Side-chain recognition between a minibinder and a DUF2795 domain-containing protein

Target, a DUF2795 domain-containing protein from Haloferax larsenii, or possibly one domain of it: MKDAIKLSHLRAALQDISYPVERREAASAFDGVTVLMADGDADLGGLIRDCVTDEFADPMDLYYELHNAMPITALGEPGQSDGDA

Starting binder, 73 residues: SREEQRKRIADLRRAYDDLLKLRDEVENSGGEERYLRNIKYETQREAVKHLKAKVKPDEDSAELLRLVNIALQ

A model of the two together, with the target as the first chain:
Amino acid sequence: MKDAIKLSHLRAALQDISYPVERREAASAFDGVTVLMADGDADLGGLIRDCVTDEFADPMDLYYELHNAMPITALGEPGQSDGDA
Amino acid sequence: SREEQRKRIADLRRAYDDLLKLRDEVENSGGEERYLRNIKYETQREAVKHLKAKVKPDEDSAELLRLVNIALQ
């Protein structure tokens, strides 16, 4: 599997780059990394690019901003809603 | 530096405002929605605590820090 992570592993994955880091640098570093969420997949680089903050001092700053931006539908159990047709 | 402090204050203010919105959303929801919104609220409380620790107490931050402390009770 190429560059996919579960939402529960997001915090650990964000530590793979050096901090402080500019938003665009962080986004570029995570382009092509897929975050698996309850309501579908998203590109981590894209999620970071859409953040408000221009520079992240540490991985927790980035994690909290990403988590705050996620709709509540992303936070449930993967597959809970997938069977609805 | 003074510019760094201004940024830290602005970041904390934004996170504080978001925390209050999430608190209201939890209070106005129920069932599974409330459970999920509470996860966001609790994570935002941790975010506010994290950002608060970076802000130097001074004339420019004092009011915000008081408000944050009340909200984190």

The site combined an acidic patch (target D54, E55, D58, D61 and E65) with a helical surface bearing Y64, H67, N68, I72 and L75. The binder's second helix lay along it, with L36, R37 and I39 at the hydrophobic I72/L75 end, K40 and T43 in the middle, and H50 and K54 at the acidic end. From the first helix, R14 touched target V52 and D18 hydrogen-bonded to target N68.

All structures and binding effects here came from computation, not experiment. Each mutant was built on and compared with the current lead, initially the starting binder.

1. The substitutions R37->P and E46->D were predicted to be very harmful. In the binder's second helix, R37 had packed against target I72 and E46 against target Y64, but the mutant could not be placed reliably. Proline lacks the amide hydrogen a helix needs and was the likelier cause, although it was not tested alone.

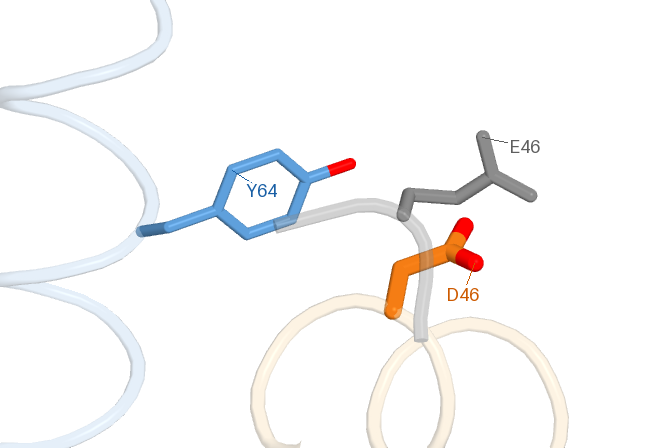
E46->D beside target Y64, with the old side chain gray, the new one orange and the target blue. Only one of the repeated predictions is pictured each time, with dashes for its possible hydrogen bonds; the description keeps to bonds found in a majority of the models.

2. With H50->R and K54->H, predicted affinity fell steeply. Both original binder residues had engaged target D58 and D61, and H50 had also rested on target M60 and Y64. No dependable binding geometry emerged. Arginine may have fitted the ring's space poorly, or the shorter, mostly neutral histidine may have failed to replace lysine's salt bridges.

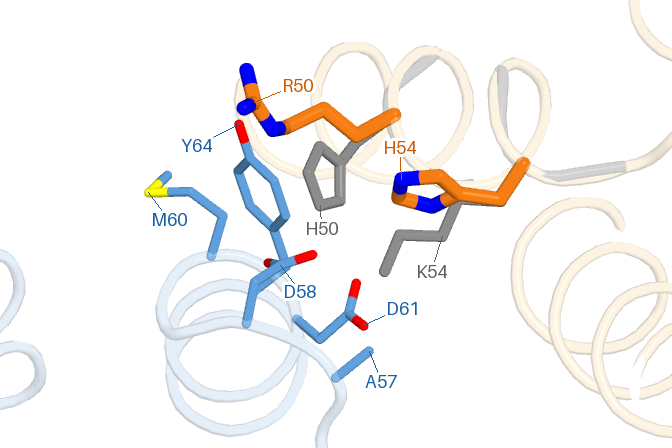
H50->R and K54->H, overlaid on the earlier pose, near target D58, M60, D61 and Y64.

3. D11->R was predicted to boost binding. The aspartate, in the binder's first helix, had no stable partner. Arginine formed salt bridges with target D61 and E65 and hydrogen bonds to target T53 and the D61 backbone. Binder H50 and K54 gave up their polar links to D61, but a long cation apparently suited the acidic patch better than another acid. This mutant became the current lead.

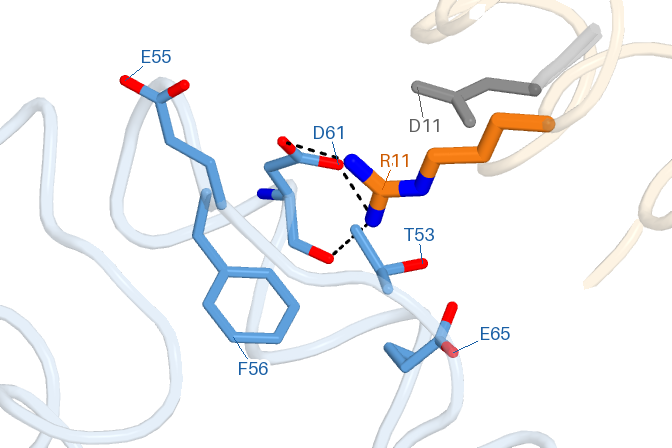
D11->R among target T53, E55, D61 and E65.

4. Combining E32->D, E33->N and R37->A made the modelled interaction much weaker. The two binder glutamates had only grazed the target, whereas R37 had lain against target I72, which alanine scarcely reached. Lost hydrophobic cover was a plausible cause, though aspartate and asparagine also favor helices less than glutamate does.

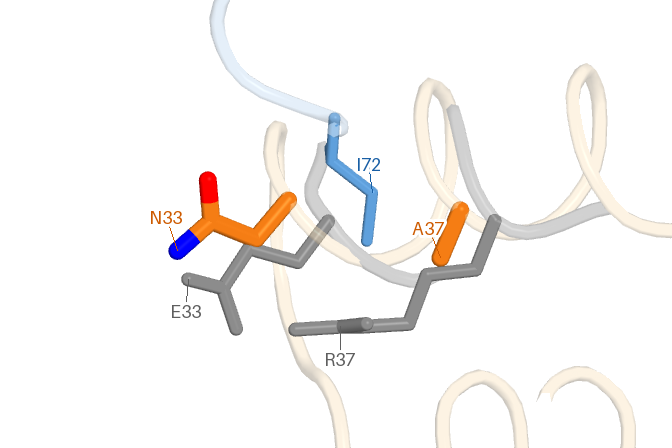
R37->A and E33->N beside target I72.

5. The mutant carrying R11->H and K40->E was far less likely to bind, by the model, and its position was uncertain. Histidine replaced the binder arginine that bridged target D61 and E65. Binder K40 had donated hydrogen bonds to the backbone of target N68 and M70, which a carboxylate cannot do. Either substitution could have been responsible.

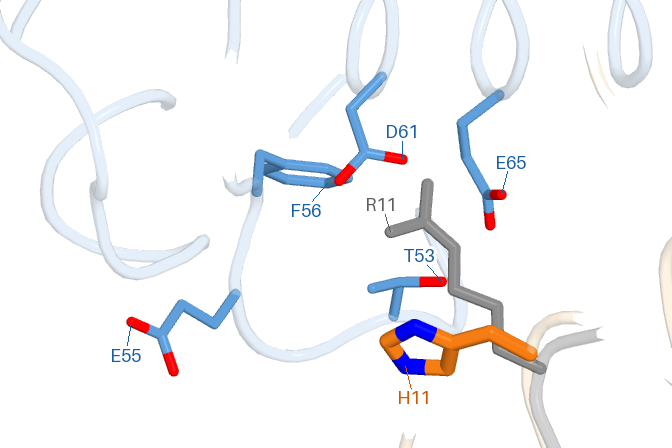
R11->H, overlaid on the earlier pose, near target T53, D61 and E65.

6. Together, D18->L, R37->M and K40->Q were predicted to diminish binding sharply. No credible complex was obtained. Leucine could not reproduce binder D18's hydrogen bond to target N68, and glutamine lacked the reach and charge of K40. Methionine's effect at the contact with target I72 could not be separated from these.

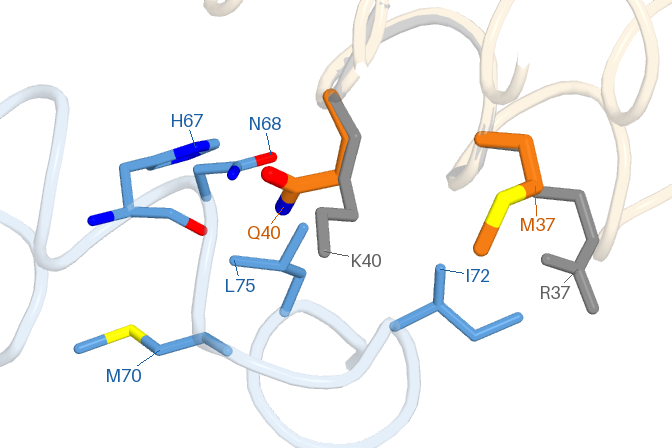
K40->Q and R37->M, overlaid on the earlier pose, near target N68, M70, I72 and L75.

7. R11->N, R37->V and H50->D brought a large fall in predicted affinity and left the docking unresolved. The substitutions removed a cation from the acidic patch, shortened the side chain over target I72, and put an acid where binder H50 had met target D58 and D61. Charge repulsion probably contributed.

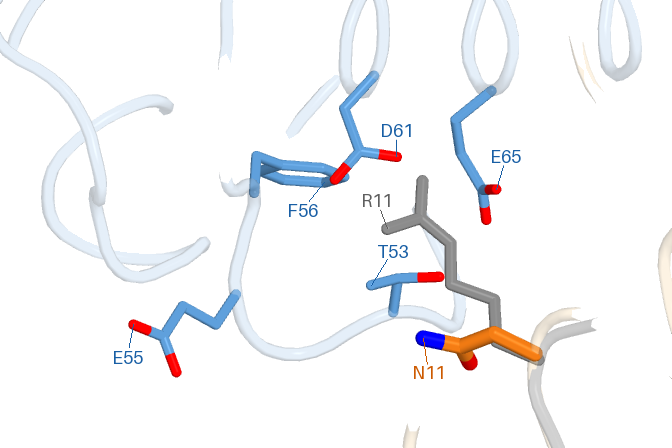
R11->N, overlaid on the earlier pose, near target T53, D61 and E65.

8. R11->K was predicted to be harmless, leaving binding about the same. Lysine kept the salt bridge to target D61 and hydrogen-bonded to the target E55 backbone, while the links to target T53 and E65 disappeared. This suggested that a long, positive side chain mattered more than arginine's particular network. The current lead retained R11.

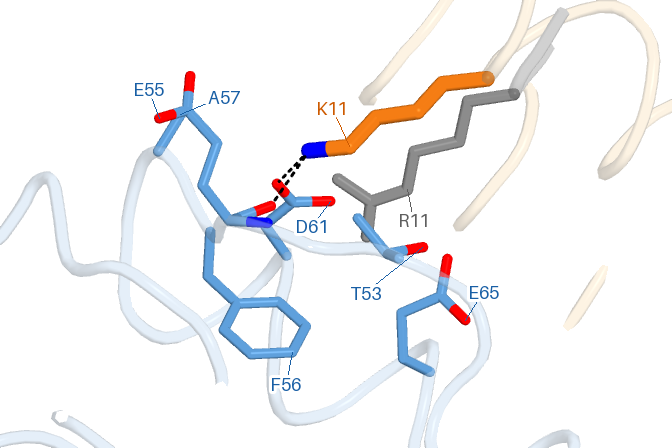
R11->K among target T53, E55, D61 and E65.

9. The modelled interaction became far weaker with R14->A, E32->D and K40->P. Binder R14 had contacted target V52 and T53, while E32 was peripheral. Proline both removed the K40 amine and threatened the second helix, making it a strong suspect, but the mutant had no trustworthy placement to inspect.

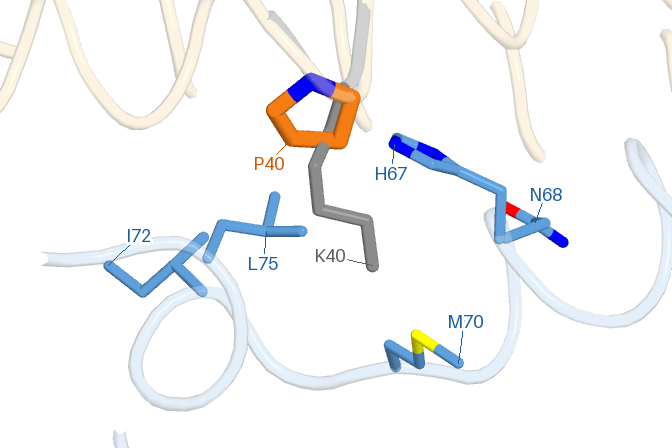
K40->P, overlaid on the earlier pose, near target N68, M70, I72 and L75.

10. Predicted affinity rose with L22->Y and R37->W. In the binder's first helix, L22 had just brushed target N68; tyrosine packed against it and hydrogen-bonded to both its side chain and backbone. Tryptophan covered target I72, plausibly a good match for that nonpolar residue. Binder K40 added a bond to the target H67 backbone, while R14 let go of target V52 and T53. The gain could not be divided between the substitutions, and both entered the current lead.

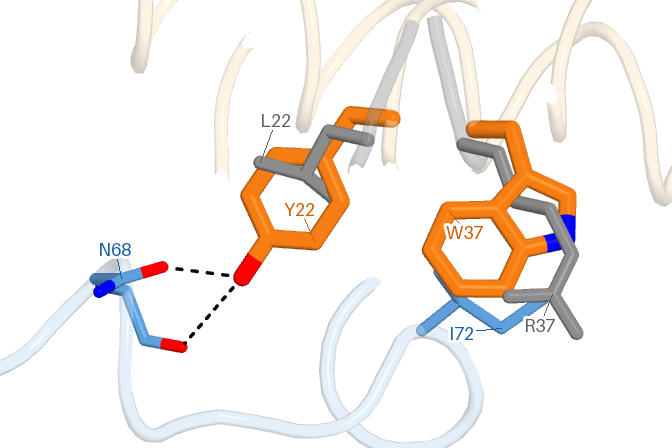
L22->Y and R37->W beside target N68 and I72.

11. W37->L, K40->Q and T43->V were predicted to be strongly harmful. Leucine still met target I72, and valine kept threonine's packing on target Y64 and H67. Glutamine, however, lost all of binder K40's hydrogen bonds to the backbone of target H67, N68 and M70, along with its contact with target L75. That loss was the clearest candidate explanation.

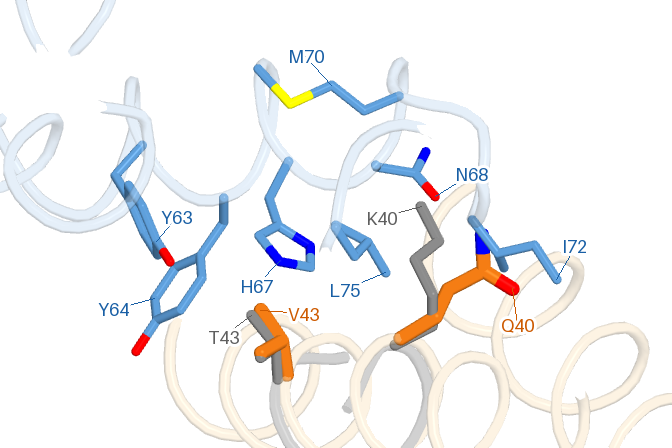
K40->Q and T43->V near target Y64, H67, N68, M70, I72 and L75.

12. By the model, D18->H with L36->M made binding much less likely. Histidine preserved the hydrogen bond to target N68 and added packing there. Methionine stayed on target I72 but lost L75, which the branched leucine had also covered. So small a change in contacts did not fully explain the drop.

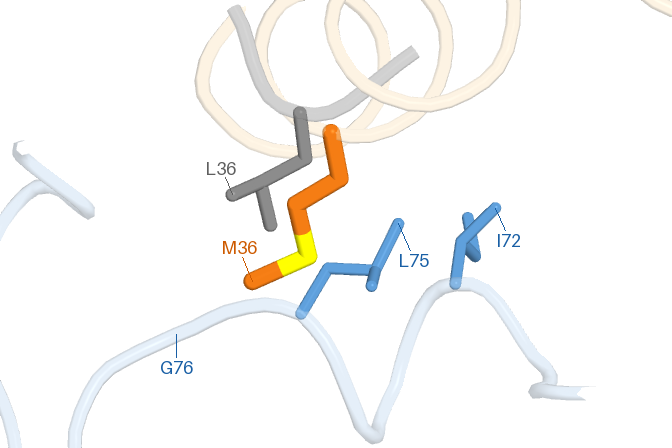
L36->M near target I72, L75 and G76.

13. A47->K and L51->E were predicted to diminish binding greatly. Lysine kept alanine's contact with target Y64 and formed a salt bridge to target E65, but binder R11 lost its own bridge to E65 and its hydrogen bonds. Glutamate brought negative charge close to target D61. Repulsion and competition between the binder's cations may have outweighed the new ion pair.

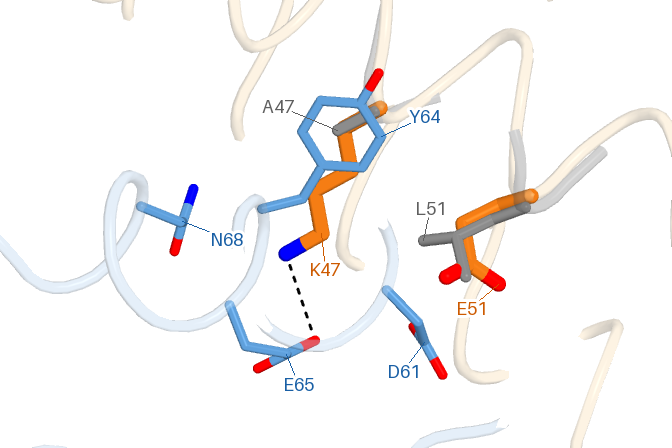
A47->K and L51->E near target D61, Y64 and E65.

14. With N38->Q and L51->F, predicted affinity hardly moved. Binder position 38 had no lasting target contact in either form. Phenylalanine packed on target D61 and Y64, where leucine had only skimmed D61, but binder R11 lost its contacts with target T53 and the D61 backbone. Gains and losses may have cancelled, and neither substitution was kept.

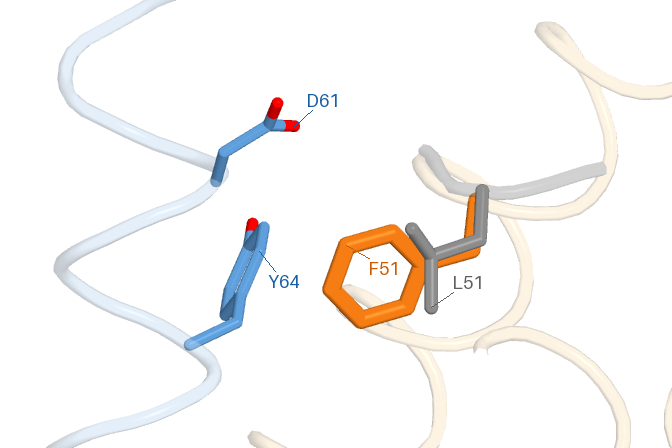
L51->F beside target D61 and Y64.

15. N69->D was predicted to be harmless but no help. Neither residue at this position, in the binder's third helix, engaged the target, so the extra charge presumably lay too far away to matter. The current lead stood.

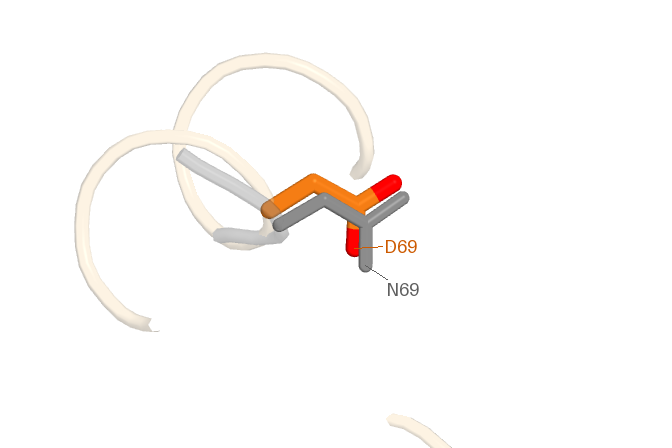
N69->D, with no target residue close enough to be drawn.

16. A47->V alone made the modelled interaction much weaker. Valine still packed on target Y64, but binder D18 lost its hydrogen bond to target N68 and Y22 lost its bond to that residue's backbone. The branched side chain may have crowded a close approach that alanine allowed, shifting the binder.

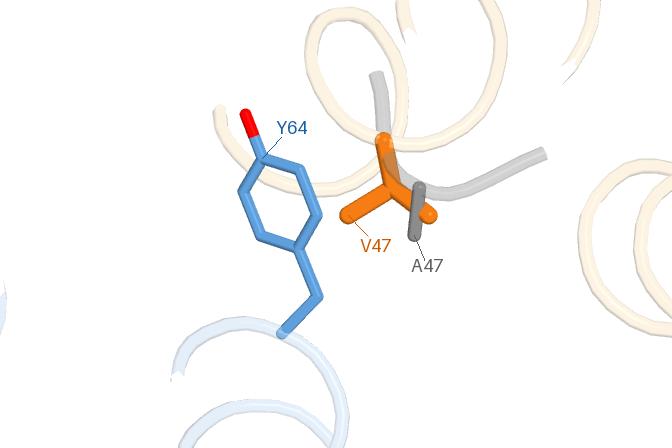
A47->V beside target Y64.

17. E4->R, E46->D and L51->F were predicted to be helpful. In the binder's first helix, R4 lightly touched target E55, and nearby K7 gained a salt bridge to target D54. Aspartate kept the contact with target Y64, and phenylalanine packed on target D61 and Y64, while binder R11 again lost its hydrogen bonds. Since F51 had brought no gain in mutant 14, the charge reversal at position 4 may have helped, but no substitution was isolated. All three were kept.

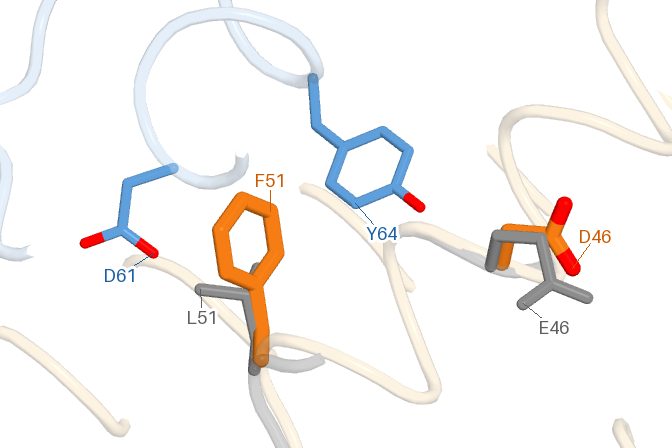
L51->F and E46->D beside target D61 and Y64.

Mutant 17 was the best design overall, carrying E4->R, D11->R, L22->Y, R37->W, E46->D and L51->F. Its interface was modelled with confidence, and it was predicted to bind far better than the starting binder.

Final binder: SRERQRKRIARLRRAYDDLLKYRDEVENSGGEERYLWNIKYETQRDAVKHFKAKVKPDEDSAELLRLVNIALQ

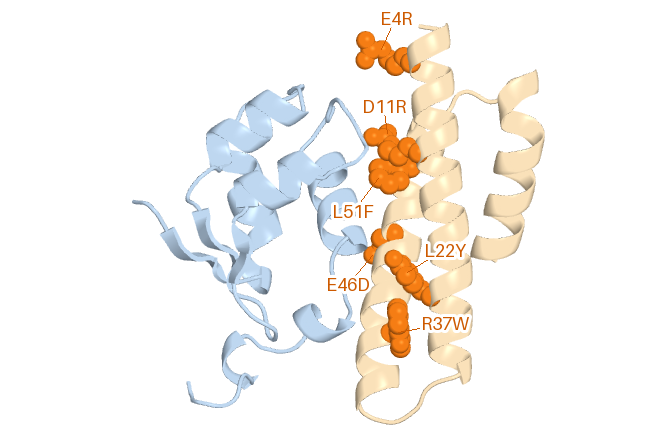
The final complex, with the target pale blue, the binder pale orange and side chains that differ from the start as orange spheres.

At the target's acidic patch, the predictions favored long cations, especially arginine or lysine at binder position 11, with K7, K54 and the ring of H50 alongside. Against target Y64 they favored a small alanine at binder position 47 and accepted phenylalanine at 51. Around target N68 they favored hydrogen-bonding side chains: binder D18, Y22 and the backbone-binding K40, whose replacements all fared badly, though never tested alone. Over target I72 and L75 they favored hydrophobic cover from binder L36, W37 and I39. They argued against acids facing target D61, added bulk at binder position 47, loss of the K40 amine and proline within the second helix.